Researcher: The target is an aldehyde-activating protein from Pseudomonadota, possibly just one domain of it.

Target sequence: MRKGSCLCGGVAFELHGPLRPVLACHCHQCRKTSGHYWACTSVPKHKLVLTKQETLSWYTSSPSAQRGFCHRCGASLFWQWHDSDAISVAAGSLDDDSACEFDQHIFSATKGSYYSIPSNEAVRPPEQDIDASN

Starting nanobody, numbered sequentially rather than by an antibody scheme: QVQLVESGGGLVQPGGRLRLSCAASGFTFSYAYMQWYRQSPGTERELVAAIISSGSRTDYGDSVKGRFTISRDNAKTTVYLEMNSLKPEDTATYYCSAWTIWDFYWGRGTQVTVSS

Structure prediction before any mutation:
């Protein structure tokens, strides 16, 4: 079990079970909401337990997805595809990230121009990003 | 459209070996994080083994470490679990699972029974 929160503590949670390796998402929405690529892990929805949610808000970011954030401190915490049994969680919101392992960069076609991806980190070809509509 | 089809289960004596296969389709296998889980009656599913997309990193549950080996063949879109030195406590339904970008999928499972 891993604990996490937003900066102010108004949203707090537990992740139960194994974490999916970290993906770095360079899509336009992730960059707008996080200020850079958004690095996330994931669990099945029922393995996320909210222990505090007083400041949690959801923004419908497309017809098929919503984003959870703290409306007090601004932390971008969750992403959820409407029809998926999984939820994505900001890797940076975990209190202990020692179980997080980086896997790959996704949606690199809309990567910011101000940075480079290290050559030793995997990049998913943009044409292979089609198994999710966000 | 995502399909995960396990095979290779069966009845085996203690100390024996089995090789499970999971044939995958409906997603880009070479970029998926692949796993094996197992479940005995009255318990939750537990992680047995996992392998990242490149195959360069694997993880194992404590009870199987050193006895089981996960591997993948991206050309055949198949993940394997080589199970050696099988014990009665390894008796379970074994499930293949996959993370695509945003989704998590289960196979239907294959039964492994270890008994004398």
């Amino acid at each position: 079990m891993r604990k996490g929160s937003c900066l102010c503590g108004g949203v707090a949670f537990e992740l139960h079970g194994p974490l999916r390796p970290v993906l770095a998402c360079h899509c336009h929405q992730c960059r707008k909401t996080s200020g850079h690529y958004w690095a996330c892990t994931s669990v099945p929805k029922h393995k996320l337990v909210l222990t505090k949610q007083e400041t949690l808000s959801w923004y419908t970011s497309s017809p098929s997805a919503q984003r959870g954030f703290c409306h007090r401190c601004g932390a971008s915490l969750f992403w959820q595809w409407h029809d998926s049994d999984a939820i994505s969680v900001a890797a940076g919101s975990l209190d202990d990230d020692s179980a997080c392992e980086f896997d790959q960069h996704i949606f690199s076609a809309t990567k910011g121009s101000y940075y480079s991806i290290p050559s030793n980190e995997a990049v998913r070809p943009p044409e292979q990003d089609i198994d999710a509509s966000n | 459209q995502v399909q995960l089809v396990e095979s290779g289960g069966g009845l085996v004596q203690p100390g024996g070996r089995l090789r499970l296969s999971c044939a995958a389709s409906g997603f880009t296998f070479s970029y998926a994080y692949m796993q094996w889980y197992r479940q005995s009656p009255g318990t939750e599913r537990e992680l047995v083994a996992a392998i990242i997309s490149s195959g360069s990193r694997t993880d194992y549950g404590d009870s199987v470490k050193g006895r089981f080996t996960i591997s993948r063949d991206n050309a055949k879109t198949t993940v394997y679990l080589e199970m050696n030195s099988l014990k009665p406590e390894d008796t379970a339904t074994y499930y293949c699972s996959a993370w695509t970008i945003w989704d998590f999928y289960w196979g239907r499972g294959t039964q492994v029974t270890v008994s004398s």

Where does it sit?

Modeller: Across strands and loops, with CDR1 near the target's Arg124 and Gln128, CDR2 by its Glu101 and Asp103, and CDR3 against its Arg20, Val43, Trp79 and Ile106. All structures and binding changes here are computed, not measured.

Researcher: Does Arg57 to Tyr, in CDR2, make the nanobody less effective in the predictions?

Modeller: No, more effective, and this mutant becomes the reference. Arginine forms a salt bridge with the target's Glu101, whereas tyrosine just rests against it. The binder's Trp102 also gains a backbone hydrogen bond to the target's Asp131. The charge pair seems dispensable, though the contacts don't clearly explain the gain.

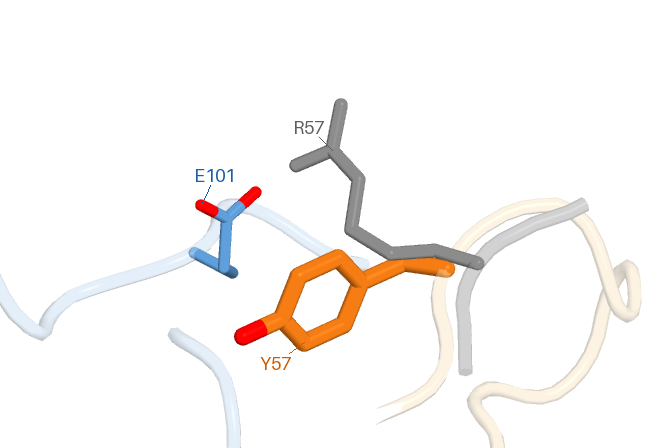
Arg57 to Tyr beside the target's Glu101, with the old side chain gray, the new one orange and target residues blue. Each close-up shows one of several predicted models, with close polar atoms joined by dashes; the discussion ignores those that don't recur across predictions.

Researcher: Do Trp99 to Leu and Ile101 to Val, in CDR3, improve predicted binding, or are they a liability?

Modeller: A severe liability. In the reference, Trp99 covers the target's Arg20, Ser42 to Pro44 and Ala86, while Ile101 lies against its Arg124 and Asp129 to Asp131. The mutant has no reliable docked structure. Smaller side chains may leave these surfaces underfilled, but I can't separate their effects.

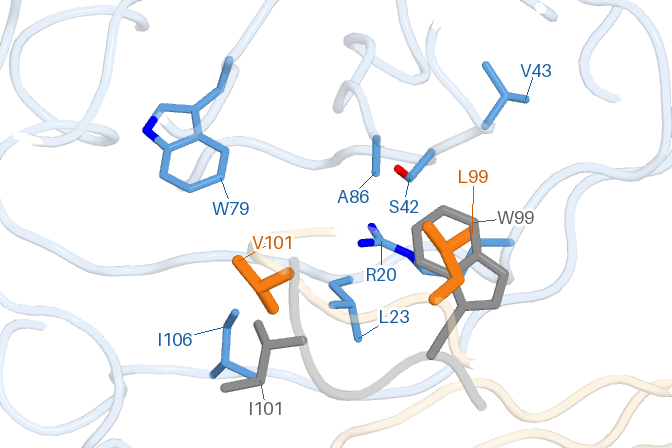
Trp99 to Leu and Ile101 to Val, with the target's Arg20, Val43, Trp79 and Ile106.

Researcher: Is it correct that Ile101 to Gln with Asp103 to Leu is predicted to outperform the reference?

Modeller: Correct, and both are carried forward. Gln101 keeps the backbone hydrogen bond to the target's Arg20, and its amide can do what isoleucine's side chain cannot: it now bonds to the target's Arg124 and Ile130 backbone. Leu103 trades aspartate's hydrogen bonds for packing against the target's Trp81, Ser84 and Ile130. It also removes a charge near the target's acidic Asp129 and Asp131. Either replacement could be responsible.

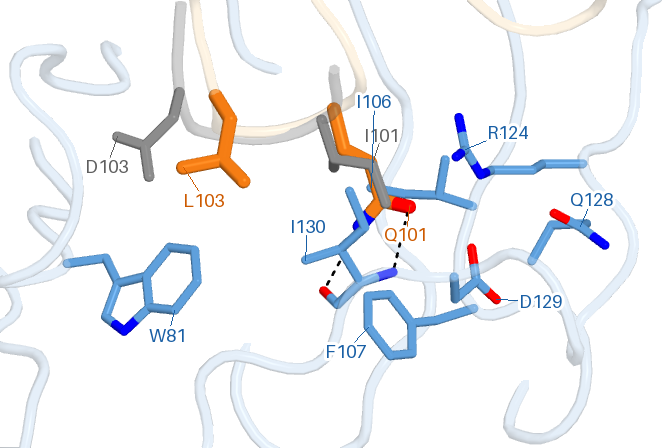
Ile101 to Gln and Asp103 to Leu, with the target's Trp81, Arg124, Asp129 and Ile130.

Researcher: Do Tyr31 to Asn, in CDR1, and Gln101 to Lys make a weaker binder in the model?

Modeller: Yes, far weaker, with no trustworthy placement on the target. Asparagine lacks the ring that Tyr31 lays against the target's Arg124, Pro125 and Gln128. Lysine would put a positive charge where Gln101 bonds to that same arginine. Both are plausible causes.

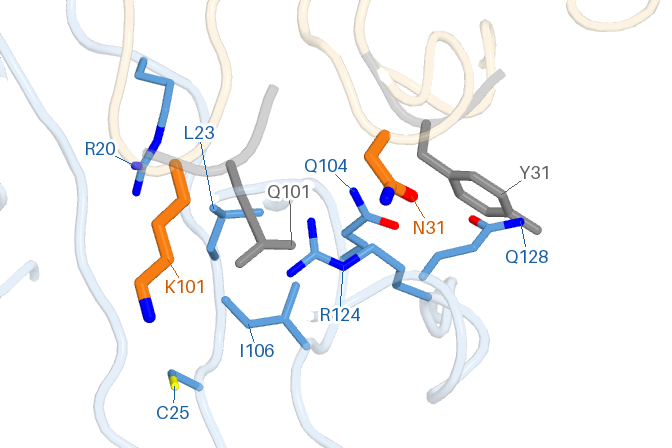
Tyr31 to Asn and Gln101 to Lys, with the target's Arg20, Gln104, Arg124 and Gln128.

Researcher: Claim: the Ser53 to Arg mutant and the reference are predicted to bind about equally. True or false?

Modeller: False; the mutant binds worse. This CDR2 serine hydrogen-bonds to the target's Asp103 and Gln104. Arginine replaces those bonds with a salt bridge to the aspartate. I infer that the spot suits a small residue better than a long, charged one.

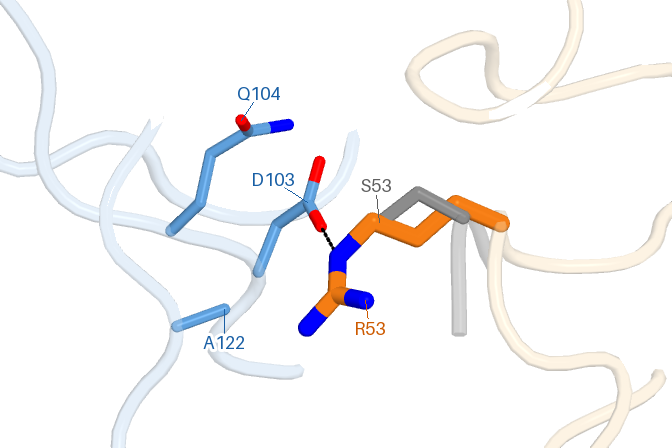
Ser53 to Arg, with the target's Asp103, Gln104 and Ala122.

Researcher: Briefly, how do Tyr31 to Leu and Tyr57 to Arg change predicted binding?

Modeller: They erode it. Leu31 still meets the target's Arg124, Pro125 and Gln128, but the backbone hydrogen bond to its Gln104 disappears, and the binder's Thr28 stops packing against the target's Gln128. Arg57 restores the salt bridge to the target's Glu101. Since arginine already fares worse than tyrosine there, I can't pin the loss on Leu31.

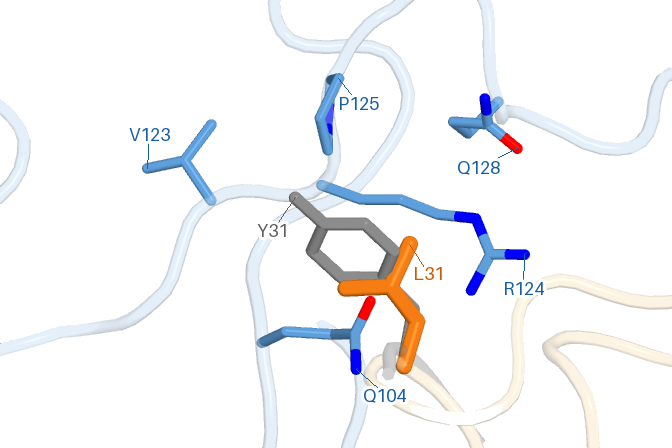
Tyr31 to Leu, with the target's Gln104, Arg124, Pro125 and Gln128.

Researcher: Are Ser53 to Asn and Trp99 to Tyr expected to make the nanobody less effective?

Modeller: Yes, much less, and its position on the target becomes uncertain. Tyrosine may be too small to cover the target's Arg20, Ser42, Val43 and Ala86 as tryptophan does, while asparagine may crowd serine's place by the target's Asp103. Both mutants lacking Trp99 fare very badly, but each carries another replacement.

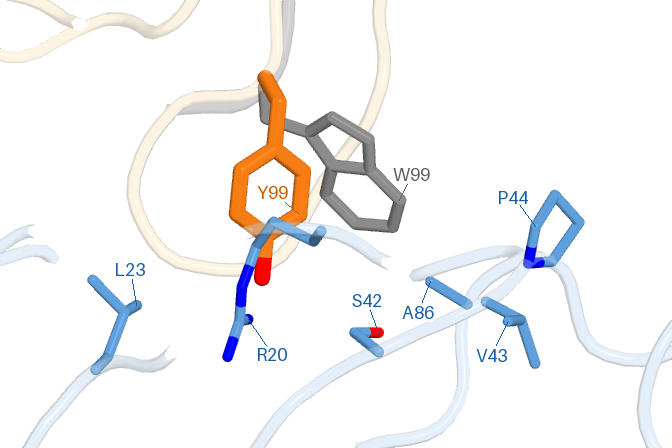
Trp99 to Tyr, laid onto the reference's pose, with the target's Arg20, Ser42, Val43 and Ala86.

Researcher: Are Ile52 to Met, in CDR2, and Phe104 to Leu, in CDR3, a predicted improvement or a liability?

Modeller: An improvement, giving a new reference. Met52 keeps isoleucine's contacts with the target's Pro21 and Asp103 and also reaches its Phe102, as a longer, flexible nonpolar chain can. The binder's Phe104 has no consistent partner, and leucine only grazes the target's Pro44. That points toward methionine, though neither replacement appears alone.

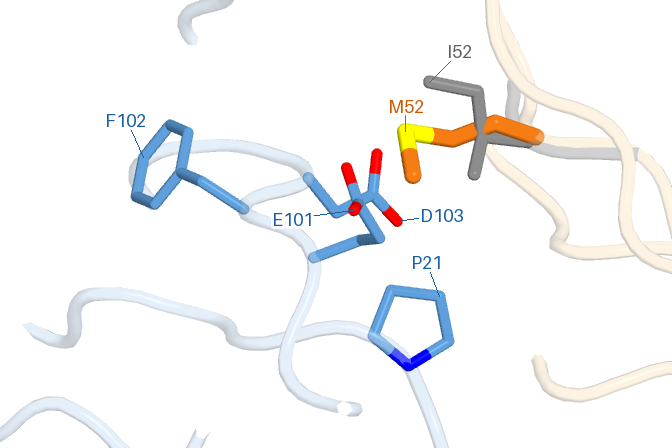
Ile52 to Met, with the target's Pro21, Glu101, Phe102 and Asp103.

Researcher: Is it correct to say that Leu103 to Thr outperforms the reference in the model?

Modeller: Incorrect; they are on par, so leucine stays. It sits against the target's Trp81 and Ser84, which threonine only brushes. That packing apparently contributes little, so the earlier gain may owe more to Gln101 or to removing the binder's aspartate.

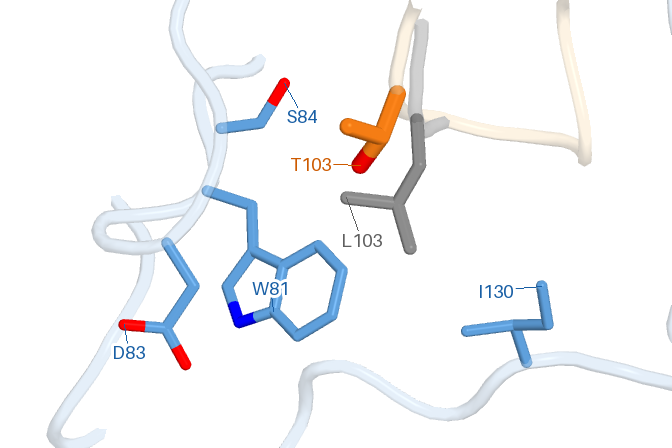
Leu103 to Thr, with the target's Trp81, Asp83, Ser84 and Ile130.

Researcher: Do Ser53 to Gly and Tyr57 to Asp weaken predicted binding?

Modeller: Yes, it is weaker. Glycine gives up the hydrogen bond to the target's Asp103, and aspartate loses tyrosine's contact with its Glu101. Neither new residue holds a lasting contact, and a negative charge is probably unwelcome beside this acidic loop.

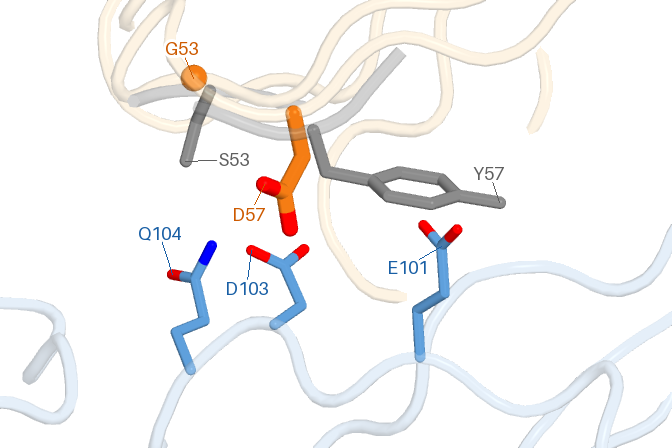
Ser53 to Gly and Tyr57 to Asp, with the target's Glu101, Asp103 and Gln104.

Researcher: Claim: the mutant with Trp102 to Tyr and Leu103 to Ser matches the reference in predicted binding. True or false?

Modeller: True, roughly, and the reference stands. Trp102 nestles among the target's Cys40, Trp79, Trp81, Ile106 and Ile130, with hydrogen bonds to its Ser84 and Ile130. Tyrosine retains only the packing against Trp79 and Ile106, and Ser103 hardly reaches the target. An aromatic ring against that hydrophobic pair may suffice, but the contacts don't explain why so much loss costs so little.

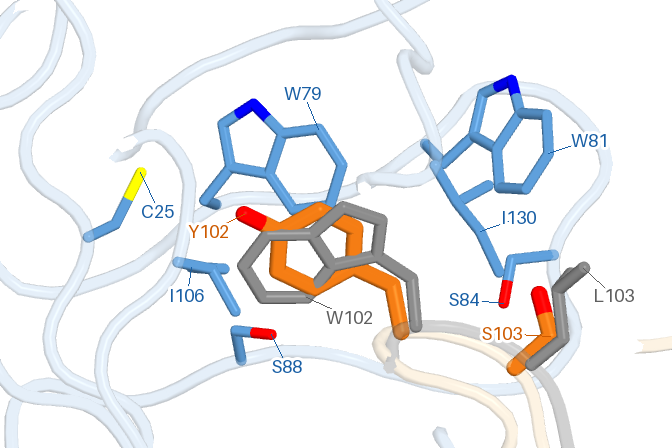
Trp102 to Tyr and Leu103 to Ser, with the target's Trp79, Trp81, Ser84 and Ile106.

Researcher: What does Tyr33 to Phe, in CDR1, do to predicted binding?

Modeller: It leaves it about as is, and tyrosine is kept. Either ring lies against the target's Pro21, so the hydroxyl appears unnecessary.

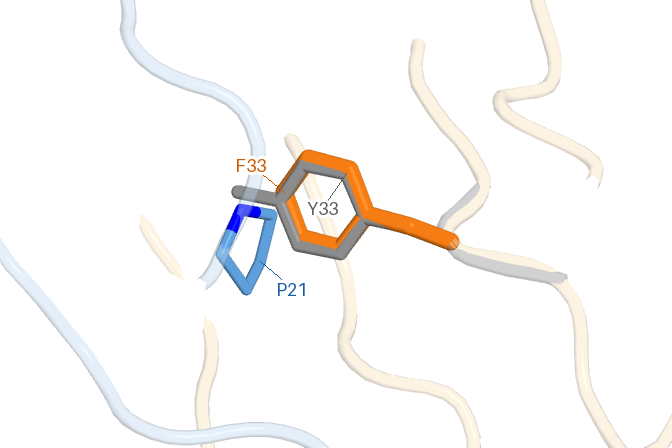
Tyr33 to Phe beside the target's Pro21.

Researcher: Do Ser53 to Gly and Tyr57 to Val render the nanobody less effective in the model?

Modeller: No, about equally effective, so the reference is unchanged. These positions again lose touch with the target's Asp103 and Glu101, although the binder's Thr58 now meets that glutamate. This mutant differs from the weaker Gly53 mutant only in having valine instead of aspartate at 57. That implicates the aspartate, probably through charge repulsion, and suggests serine's hydrogen bond is expendable.

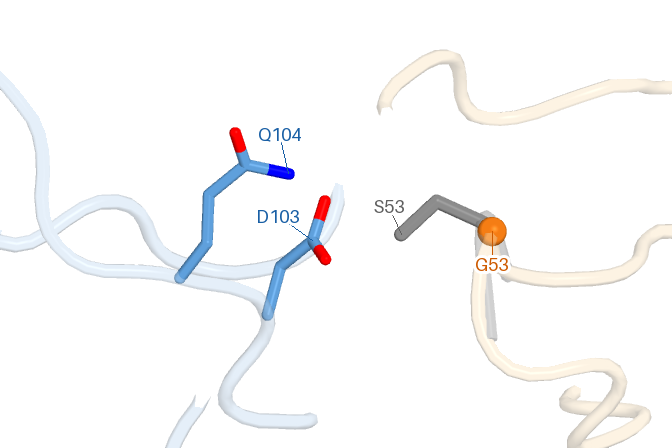
Ser53 to Gly, with the target's Asp103 and Gln104.

Researcher: Do Leu103 to Phe and Leu104 to Ile help predicted binding, or are they a liability?

Modeller: A liability. Phe103 adds the target's Asp83 to leucine's partners, and Ile104 settles against its Pro44 and Ala86. Meanwhile the binder's Met52, Gln101 and Trp102 lose the target's Phe102, Asp129 and Cys40, respectively. The bulkier ring or the isoleucine's branching may shift CDR3, but the contacts don't settle the cause.

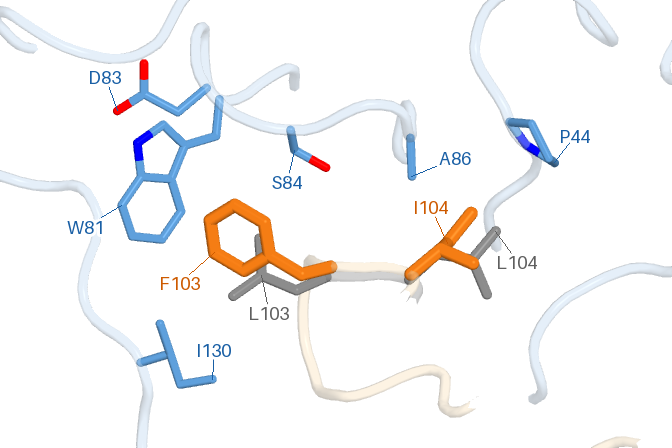
Leu103 to Phe and Leu104 to Ile, with the target's Pro44, Trp81, Asp83 and Ala86.

Researcher: Is it correct that Thr100 to Ile, in CDR3, is expected to outperform the reference?

Modeller: Incorrect; performance is similar, and threonine remains. Isoleucine lies properly against the target's Ile130, which threonine only skims, but the binder's Gln101 loses its backbone hydrogen bond to the target's Arg20. The changes may offset each other.

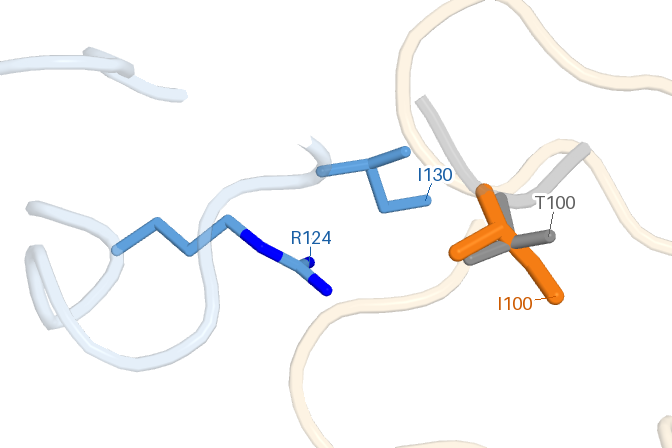
Thr100 to Ile, with the target's Arg124 and Ile130.

Researcher: Which design is best overall?

Modeller: The one combining Ile52 to Met, Arg57 to Tyr, Ile101 to Gln, Asp103 to Leu and Phe104 to Leu. It has a confidently modelled interface and is predicted to bind far better than the start.

Final sequence: QVQLVESGGGLVQPGGRLRLSCAASGFTFSYAYMQWYRQSPGTERELVAAIMSSGSYTDYGDSVKGRFTISRDNAKTTVYLEMNSLKPEDTATYYCSAWTQWLLYWGRGTQVTVSS

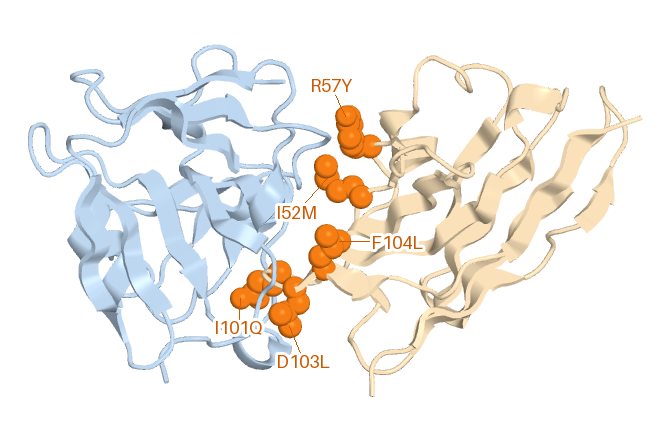
The whole final complex, with the target pale blue, the binder pale orange and side chains that differ from the start as orange spheres.

Researcher: So what does this target want from a binder?

Modeller: The predictions favor an interface centered on CDR3: tryptophan at 99 over the target's Arg20 and Val43, glutamine at 101 bonding to its Arg124 and Ile130, and an aromatic ring at 102 against its Trp79 and Ile106. Around that, they favor Tyr31 along the target's Arg124 and Pro125, and Met52 and a ring at 33 by its Pro21. Much of this rests on paired replacements, so individual credit is tentative.

Beside the target's acidic Glu101 and Asp103, they favor a small residue at binder position 53 and an uncharged one at 57. Position 103 tolerates leucine, threonine or serine, and 100 takes threonine or isoleucine. They argue against arginine at 53 or 57 despite the salt bridges, and against aspartate at 57. Less certainly, they discourage shrinking Trp99 or Tyr31, putting lysine at 101, or pairing Phe103 with Ile104.